Designing an antibody against a Bacillus group-specific protein

A tryptophan on a β-strand, with acidic side chains nearby, is the landmark of this site on a Bacillus group-specific protein. Beside it lie short helices and a loop bearing proline and leucine.

Target sequence: MKLYFKDIHLGDISNANGDGFWMYGDINFTNNISDFKEFLNKMVDENNPSLDDVNPILLDENNWFVSKNDQLEGIGIPAVYFDSNEIEWRWR

Starting antibody Fv: VH: EVKLQESGGGLVQPGGSMKLSCVASGFTFQYYSMSWVRQSPEKGLEWVAEIEPTRSGGATHYAESVKGKFIISRDDSKSRLYLQMNSLRAEDTGIYYCVLNLFSPRGNSYWGQGTSVTVSS VL: DIQLTQSPAFMAASPGEKVTITCSVSSSINKNRLHWYQQKSETSPKPWIYGTSNLASGVPVRFSGSGSGTSYSLTISSMEAEDAATYYCQQRSNYPYTFGGGTKLEIK

Computed backbone of the complex, before any changes:
């Protein structure tokens, strides 16, 4: 599986598993991730819900996808953990 | 600093209606799902309803016990969450909390102080 | 609906005693969706442990959480008087986001 924002490939997902509606796996990032890293770190901040400086296009769930069998499937905004190279998402 | 302040509780007769409000500050309200949770001595903590962000379609979710009776809504311009409660019964008595869960499934949550609802003759 | 069963419903512990509270989940869930709350008299519930094992801000390190699948626990390594409270577990894996019935913990 591959993580996308619009048509931008952000990473390759391996060891994907689910518990129904939630999916989780390991992620190996492409060079494109650098422009998204600050935003994705804000999304998993355990204590600070400030989004005042965030570009609203990043918060549009319709822009986030995971490719499955070369087909883009819509997801919610993914939870990406850079310290452990983990990703969690839900299907739209 | 996240602040959630509930209001609108009080005494109401069985079969009556009541509208709860929660004013939110300290975060970008329009981008978050918001929930109501209630608490009573008999039932403990009970999740009641949730509304998703308007950008995400504004979907609503309800506990089976309140489906068809309660209506959750939001006004993003005022940073307010609402709960319209209809056909109230004694079992709806409790403290109603406004709740913010952060985006991360591992993330923290924020709770208001609650507003008391009593359904009694 | 996913049911959460807490055990015991009530316990008392002496200062310094190890305390373990359990939460049994009716179907297997991801441990990142299991949360604990502390509630003291006349206050709202406070987030205490999130995602099974992550302490909320200000929670003493004597608290820990563990578990997976259908079995989860909250542990206090050495009971203190201030730990007397009611503790609730919650799952946020699927709607409705159900709670356990609570465990009332008192100091002896």
């Amino acid at each position: 599986m591959k993580l996308y924002f619009k048509d931008i490939h952000l990473g390759d997902i391996s060891n994907a598993n689910g518990d129904g509606f939630w999916m989780y796996g390991d992620i190996n990032f492409t060079n494109n991730i650098s422009d998204f890293k600050e935003f994705l770190n804000k999304m998993v901040d355990e204590n600070n819900p400030s989004l005042d400086d965030v570009n609203p296009i990043l918060l549009d769930e319709n822009n986030w996808f995971v490719s499955k069998n070369d087909q883009l499937e819509g997801i919610g905004i993914p939870a990406v953990y850079f310290d452990s190279n983990e990703i969690e998402w839900r299907w739209r | 600093e996240v602040k959630l302040q509930e209001s609108g509780g009080g005494l109401v007769q069985p079969g009556g209606s009541m509208k709860l409000s929660c004013v939110a500050s300290g975060f970008t309200f329009q981008y978050y799902s918001m929930s109501w949770v209630r608490q009573s001595p008999e039932k403990g903590l009970e999740w009641v309803a949730e509304i998703e962000p308007t950008r995400s379609g504004g979907a609503t979710h309800y506990a089976e016990s309140v489906k068809g009776k309660f209506i959750i809504s939001r006004d993003d311009s005022k940073s307010r969450l609402y709960l319209q409660m209809n056909s109230l019964r004694a079992e709806d008595t409790g403290i109603y909390y406004c709740v913010l869960n952060l985006f991360s499934p591992r993330g923290n949550s924020y709770w208001g102080q609650g507003t008391s609802v009593t359904v009694s003759s | 609906d996913i049911q959460l069963t807490q055990s015991p419903a009530f316990m008392a512990a002496s200062p310094g005693e190890k305390v373990t509270i359990t939460c049994s989940v009716s179907s297997s869930i991801n441990k990142n969706r299991l949360h604990w709350y502390q509630q003291k008299s006349e206050t709202s519930p406070k987030p205490w442990i999130y995602g099974t094992s992550n302490l909320a801000s200000g929670v003493p390190v004597r608290f820990s959480g563990s578990g997976s699948g259908t079995s989860y626990s909250l542990t206090i390594s050495s009971m203190e008087a201030e730990d007397a409270a009611t503790y609730y577990c919650q799952q946020r894996s699927n709607y409705p986001y159900t709670f356990g019935g609570g465990t009332k913990l008192e100091i002896k």

Binder residues carry H: for the heavy chain or L: for the light, numbered sequentially along each; unprefixed residues are the target's. All structures and binding effects here are computed, and none is measured. Each mutant is built on and compared with the reference, the best design so far, initially the starting Fv.

What happens with H:Phe103→Tyr and L:Asn32→Lys?

Result: Predicted binding is essentially unchanged, so the reference stays. The CDR-H3 tyrosine keeps Met43, leaves Leu51, adds Trp22 and Ala79, and hydrogen-bonds to the Ile77 backbone. The lysine swaps a Glu88 hydrogen bond for a Glu86 salt bridge. Losses elsewhere may offset the gains.

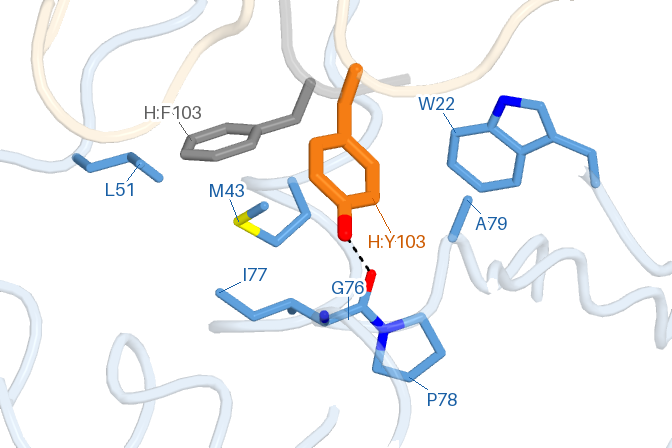
H:Phe103→Tyr near Trp22, Met43 and Ile77, with the old side chain gray, the new one orange and target residues blue. Throughout, dashed lines are the polar contacts of just the one model drawn; the discussion ignores those that don't recur across predictions.

How do H:Gly26→Asp, H:Tyr31→Lys and L:Asn30→Ser fare?

Result: The combination is expected to hurt and is dropped. In CDR-H1, the aspartate loses glycine's faint touch on Pro49, while the lysine still meets Leu51 and Leu59 and bonds to the Leu51 backbone. The serine preserves the Asp19 and Tyr24 contacts. Charge may suit this greasy patch poorly.

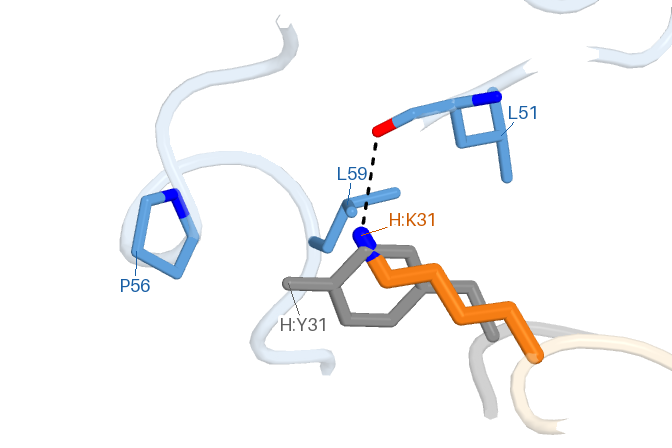
H:Tyr31→Lys beside Leu51, Pro56 and Leu59.

What about H:Arg55→Ile with H:Asn108→His?

Result: The pair is predicted to be tolerated, without displacing the reference. In CDR-H2, isoleucine trades arginine's hydrogen bond to the Pro56 backbone for packing against Leu59. Histidine, like the asparagine, bonds to Glu46 and Asn47.

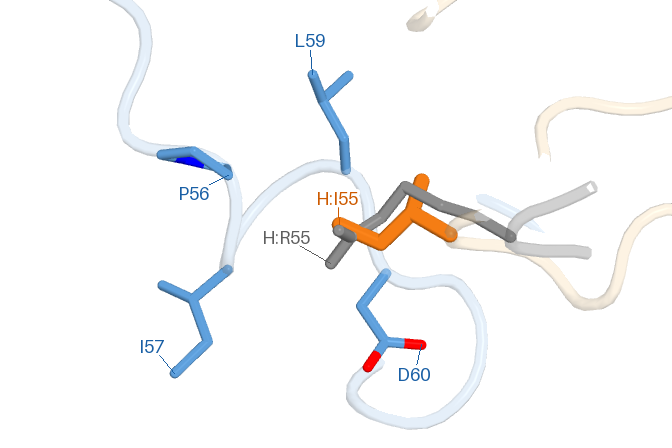
H:Arg55→Ile with Pro56, Leu59 and Asp60.

Do L:Tyr50→Ile and L:Ser57→Thr make a difference?

Result: Predicted binding holds level, and neither is kept. The framework tyrosine's packing and hydrogen bond with Glu46 vanish, while the CDR-L2 threonine only grazes Asn47. The tyrosine's contacts therefore seem dispensable.

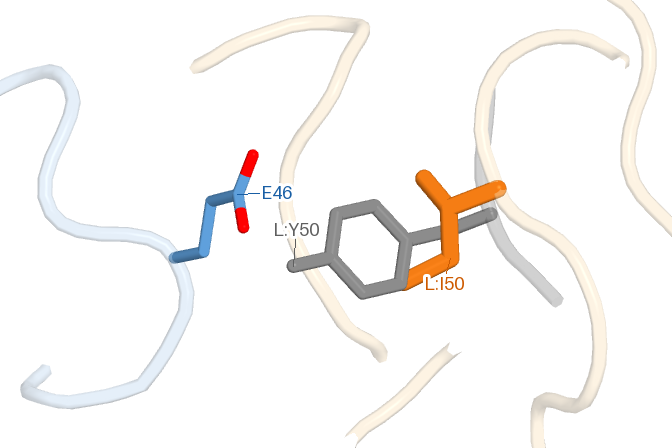
L:Tyr50→Ile next to Glu46.

What follows from H:Tyr32→Gly and H:Pro105→Ile?

Result: This is a poorer predicted binder and is set aside. Its placement on the target is too uncertain to read contacts from. The tyrosine had rested on Pro49 and Leu51, and the proline lay near Trp22. Both substitutions could loosen their loops.

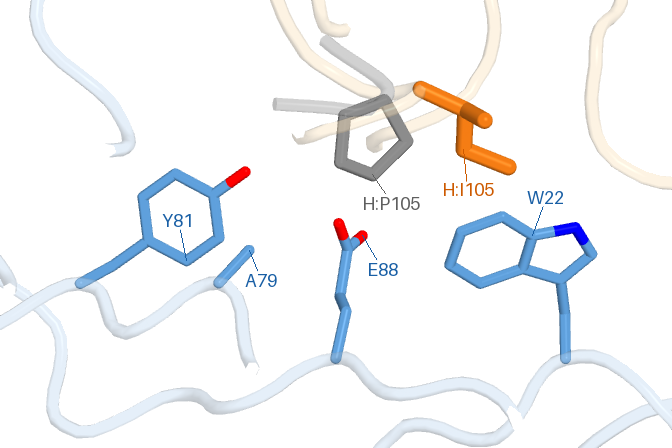
H:Pro105→Ile with Trp22, Ala79, Tyr81 and Glu88.

And H:Tyr31→Phe together with H:Arg55→His?

Result: Both are predicted to be tolerated, though the reference stands. Phenylalanine covers Leu51 and Leu59 as tyrosine does, suggesting the hydroxyl is optional. Histidine retains Asp60 but lets go of Pro56.

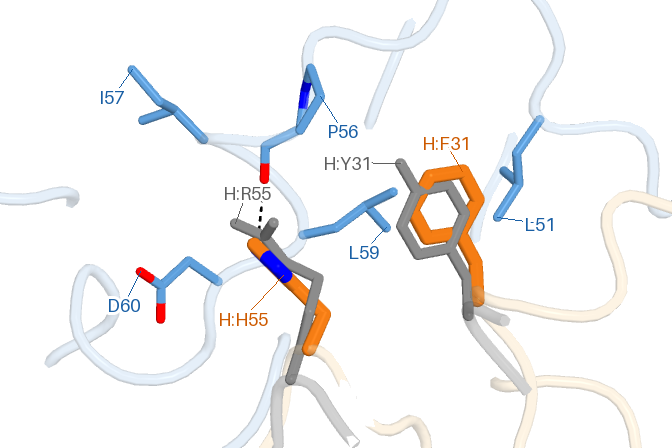
H:Arg55→His and H:Tyr31→Phe near Leu51, Leu59 and Asp60.

What do H:Phe103→Leu and L:Arg33→Tyr bring?

Result: Predicted binding is improved, and this mutant becomes the reference. Leucine keeps Met43 and releases Leu51. In CDR-L1, tyrosine replaces arginine's Glu88 salt bridge with a hydrogen bond and lies against Asp19 as well as Trp22. A polar-tipped ring plausibly suits this mixed surface, though either substitution could be responsible.

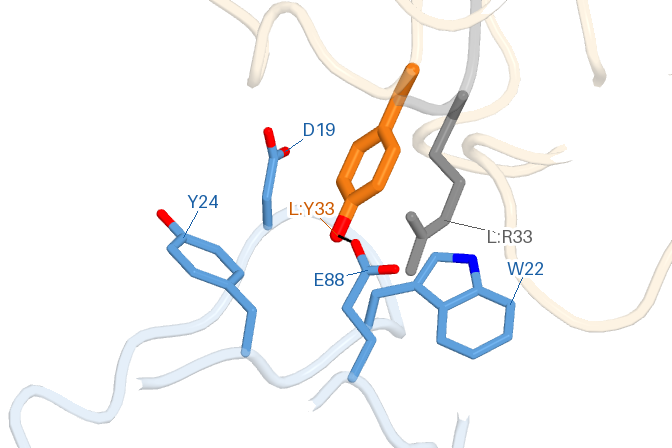
L:Arg33→Tyr among Asp19, Trp22, Tyr24 and Glu88.

What comes of H:Tyr32→Asn and L:Tyr50→Asn?

Result: Predicted binding barely moves, and the reference is retained. The heavy-chain asparagine gives up Pro49 and Leu51 and merely brushes Asn48; the light-chain one loses Glu46. H:Val2 and H:Phe27 also leave Pro49. The contacts do not explain why this costs so little.

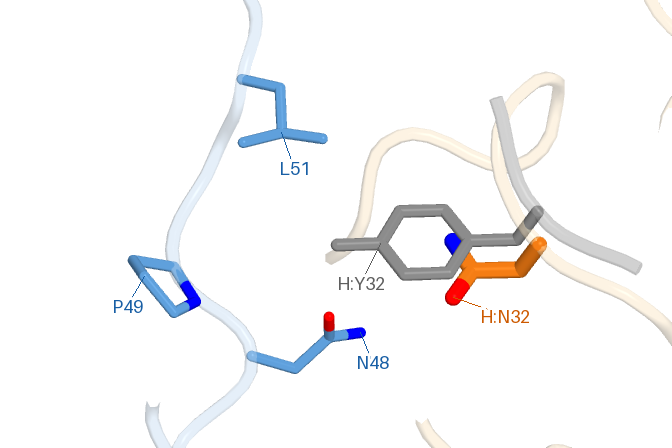
H:Tyr32→Asn near Asn48, Pro49 and Leu51.

How does the trio H:Ser56→Tyr, H:Asn108→Ser and L:Asn94→Arg perform?

Result: It is predicted to be advantageous, and all three carry forward. Where serine bonded to Glu61, tyrosine packs against it and bonds to the Leu59 backbone. H:Ser108 turns a glancing Glu46 contact into a hydrogen bond through its own backbone. In CDR-L3, arginine exchanges Gly20 packing for an Asp19 salt bridge, a natural match for this acidic edge. Their separate contributions are unknown.

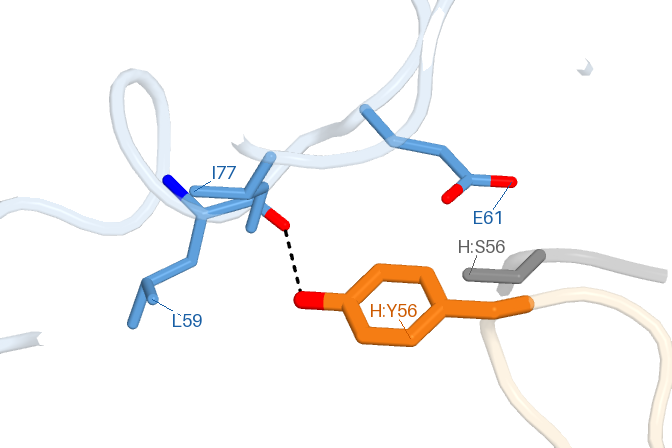
H:Ser56→Tyr with Leu59, Glu61 and Ile77.

What is the effect of H:Tyr31→Arg and L:Ser57→Phe?

Result: They are expected to hurt badly and are discarded. Arginine stays on both leucines and bonds to the Leu59 backbone, and phenylalanine settles against Asn47. However, H:Arg106 loses its Glu88 salt bridge and H:Tyr56 its hydrogen bond. As with lysine earlier, positive charge at H:31 is a suspect, though never tested alone.

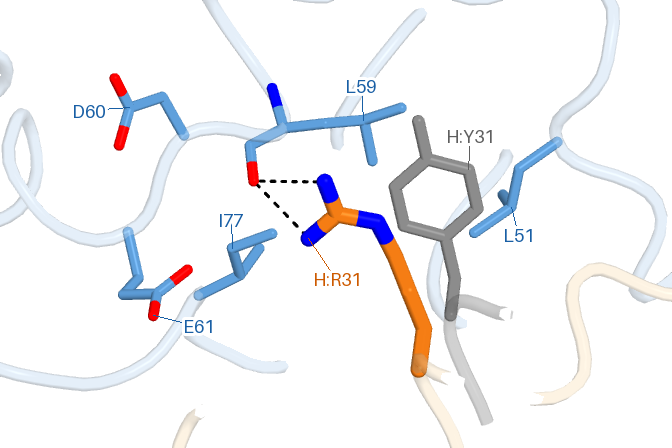
H:Tyr31→Arg near Leu51, Leu59 and Glu61.

Where do H:Gly26→Trp and L:Tyr33→His lead?

Result: Predicted binding is sharply reduced, so neither is adopted. Tryptophan, like glycine, scarcely reaches Pro49. Histidine hydrogen-bonds to Asp19 and Glu88 but no longer packs against Trp22 or Glu88. The smaller ring may cover too little, or CDR-H1 may need its glycine.

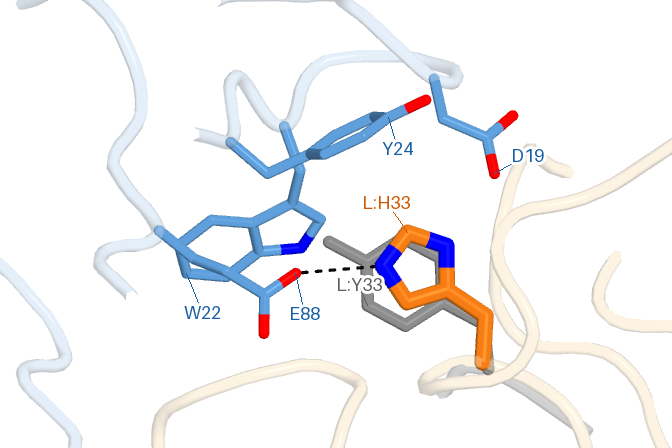
L:Tyr33→His among Asp19, Trp22 and Glu88.

How about H:Pro105→Phe plus L:Tyr97→Val?

Result: This much poorer predicted binder goes no further. Phenylalanine meets Trp22 as proline does, but H:Leu103 loses Ala79 and H:Ser104 its Glu88 bond. The CDR-L3 valine forfeits a faint Phe21 contact. Proline may hold CDR-H3 in shape, which would also fit the isoleucine mutant.

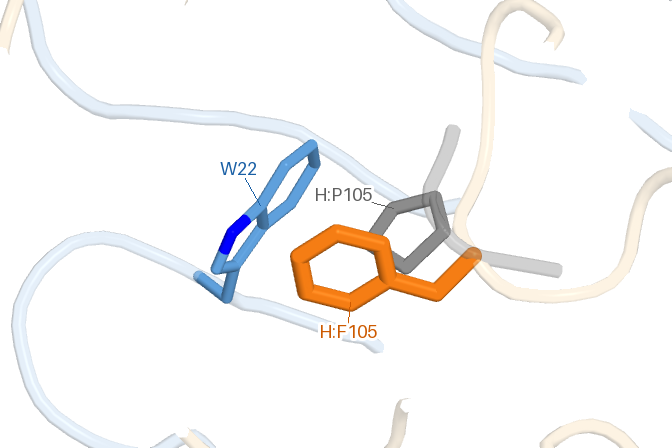
H:Pro105→Phe beside Trp22.

What changes with H:Phe27→Tyr, H:Tyr56→Phe and H:Tyr110→Ser?

Result: The set is predicted to be severely damaging and is rejected. H:Tyr27 keeps Pro49. H:Phe56 stays on Glu61 and gains Gly76, but has no hydroxyl for the Leu59 backbone. H:Ser110 loses the bond to the Glu46 backbone, and the H:Ser108–Glu46 and H:Arg106–Glu88 links also break. Together, these polar losses may explain the drop.

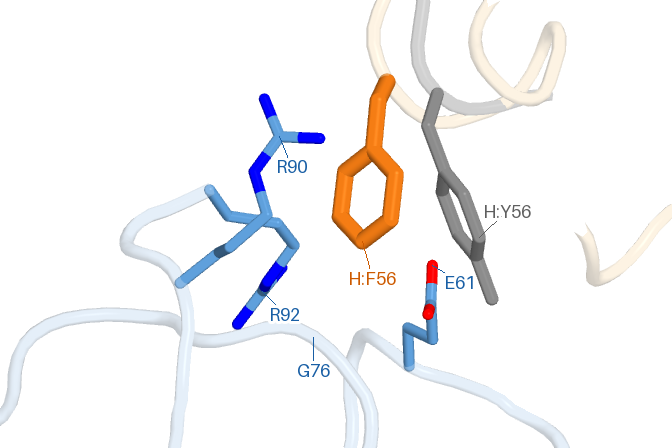
H:Tyr56→Phe near Glu61 and Gly76, with the old binder laid onto the new pose.

What results from H:Gly107→Ser and L:Ser93→Ala?

Result: The pair is expected to help and gives the new reference. In CDR-H3, serine supplies a hydrogen bond to Glu46, which glycine only skims. In CDR-L3, alanine surrenders a bond to Asp19, while neighboring L:Arg94 gains packing on Gly20. Either change could account for the benefit.

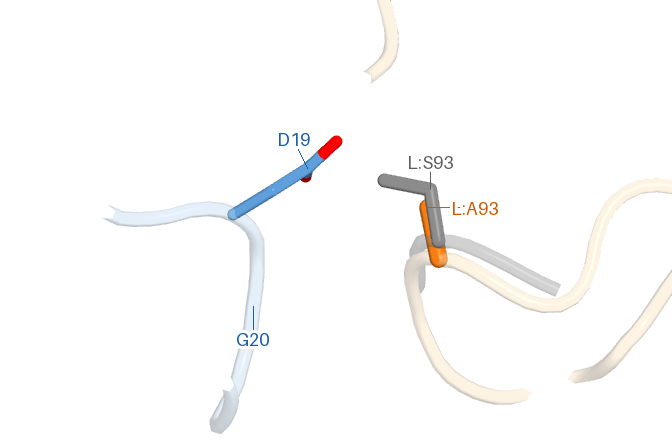
L:Ser93→Ala beside Asp19 and Gly20.

Do H:Glu52→Asp and H:Arg55→Met alter anything?

Result: Predicted binding is about the same, leaving the reference in place. The shorter CDR-H2 acid still forms the Arg90 salt bridge. H:Arg55 has no stable contact by now, and methionine only brushes Leu59.

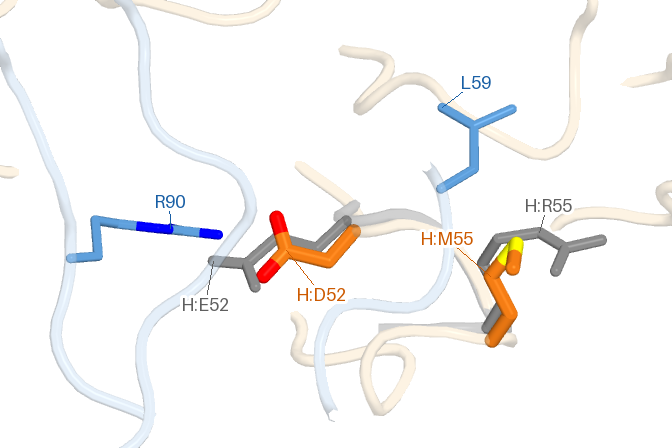
H:Glu52→Asp and H:Arg55→Met with Leu59 and Arg90.

What if H:Glu52→Asp is paired with H:Leu102→Ile?

Result: Predicted binding is greatly reduced, and the mutant is dropped. The Arg90 bridge persists, but the CDR-H3 isoleucine shifts from Glu46 to Val44 while keeping Pro49. Since the aspartate appears harmless in the previous mutant, isoleucine is the likelier cause, perhaps because it branches close to the backbone.

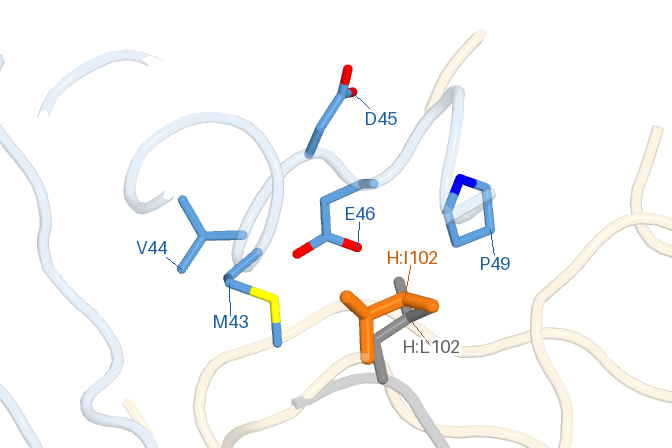
H:Leu102→Ile near Val44, Glu46 and Pro49.

What do the reversions H:Ser107→Gly and L:Tyr33→Arg do?

Result: They are predicted to be highly damaging and are not kept. Glycine loses the Glu46 bond. Arginine keeps Trp22 and regains its Glu88 salt bridge but stops packing against Asp19 and Glu88, and H:Ser104 loses its Glu88 bond. This supports the serine and tyrosine jointly.

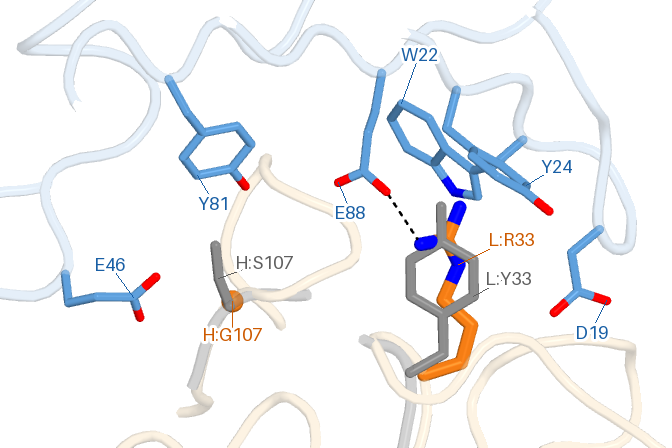
L:Tyr33→Arg and H:Ser107→Gly with Asp19, Trp22, Glu46 and Glu88.

How do H:Tyr32→Trp, H:Glu52→Asp and H:Arg55→Met combine?

Result: They are predicted to be tolerated, with no advance on the reference. Tryptophan reproduces tyrosine's Pro49 and Leu51 contacts and adds Met43, while the other two behave as before. Hydrogen bonds from H:Thr28 to Asp52 and H:Ser104 to Tyr81 disappear, possibly canceling the gain.

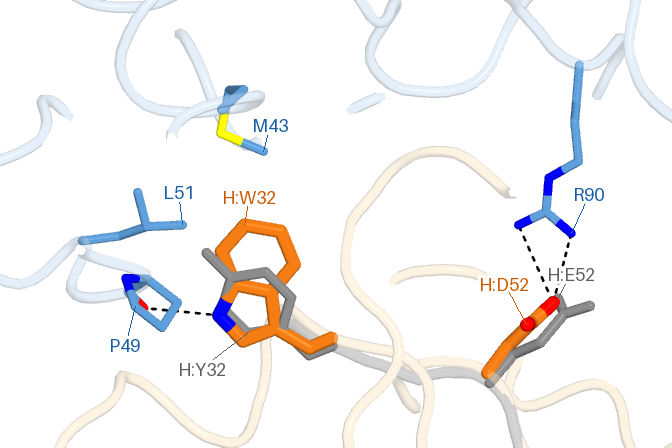
H:Tyr32→Trp and H:Glu52→Asp with Met43, Pro49, Leu51 and Arg90.

The best design overall carries H:Ser56→Tyr, H:Phe103→Leu, H:Gly107→Ser, H:Asn108→Ser, L:Arg33→Tyr, L:Ser93→Ala and L:Asn94→Arg. It is a far better predicted binder than the start, with a confidently modelled interface.

Final sequence: VH: EVKLQESGGGLVQPGGSMKLSCVASGFTFQYYSMSWVRQSPEKGLEWVAEIEPTRYGGATHYAESVKGKFIISRDDSKSRLYLQMNSLRAEDTGIYYCVLNLLSPRSSSYWGQGTSVTVSS VL: DIQLTQSPAFMAASPGEKVTITCSVSSSINKNYLHWYQQKSETSPKPWIYGTSNLASGVPVRFSGSGSGTSYSLTISSMEAEDAATYYCQQRARYPYTFGGGTKLEIK

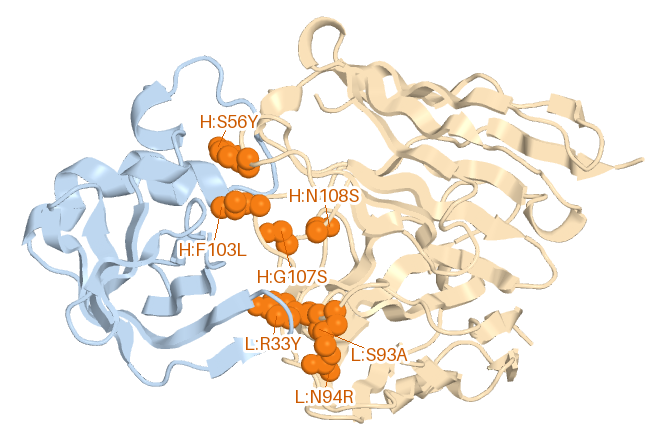
The whole final complex, with the target pale blue, the binder pale orange and side chains that differ from the start as orange spheres.

What, then, does this target want? Around Trp22, the predictions favor tyrosine at L:33 and proline at H:105, with arginines at L:94 for Asp19 and H:106 for Glu86 and Glu88. Along Glu46 they favor hydrogen bonds from H:Ser107, H:Ser108 and H:Tyr110. The hydrophobic stretch from Met43 to Leu59 suits leucines at H:102 and H:103 and an aromatic ring at H:31. Tyrosine at H:56 offers both packing and a backbone bond, and either acid at H:52 pairs with Arg90. H:55 and L:50 appear permissive, as does H:32, apart from doubt over glycine.

The predictions argue against positive charge at H:31, isoleucine at H:102, histidine or arginine at L:33, and replacing H:Gly26, H:Pro105, H:Tyr56 or H:Tyr110. Because every mutant combines substitutions, these cautions remain inferences.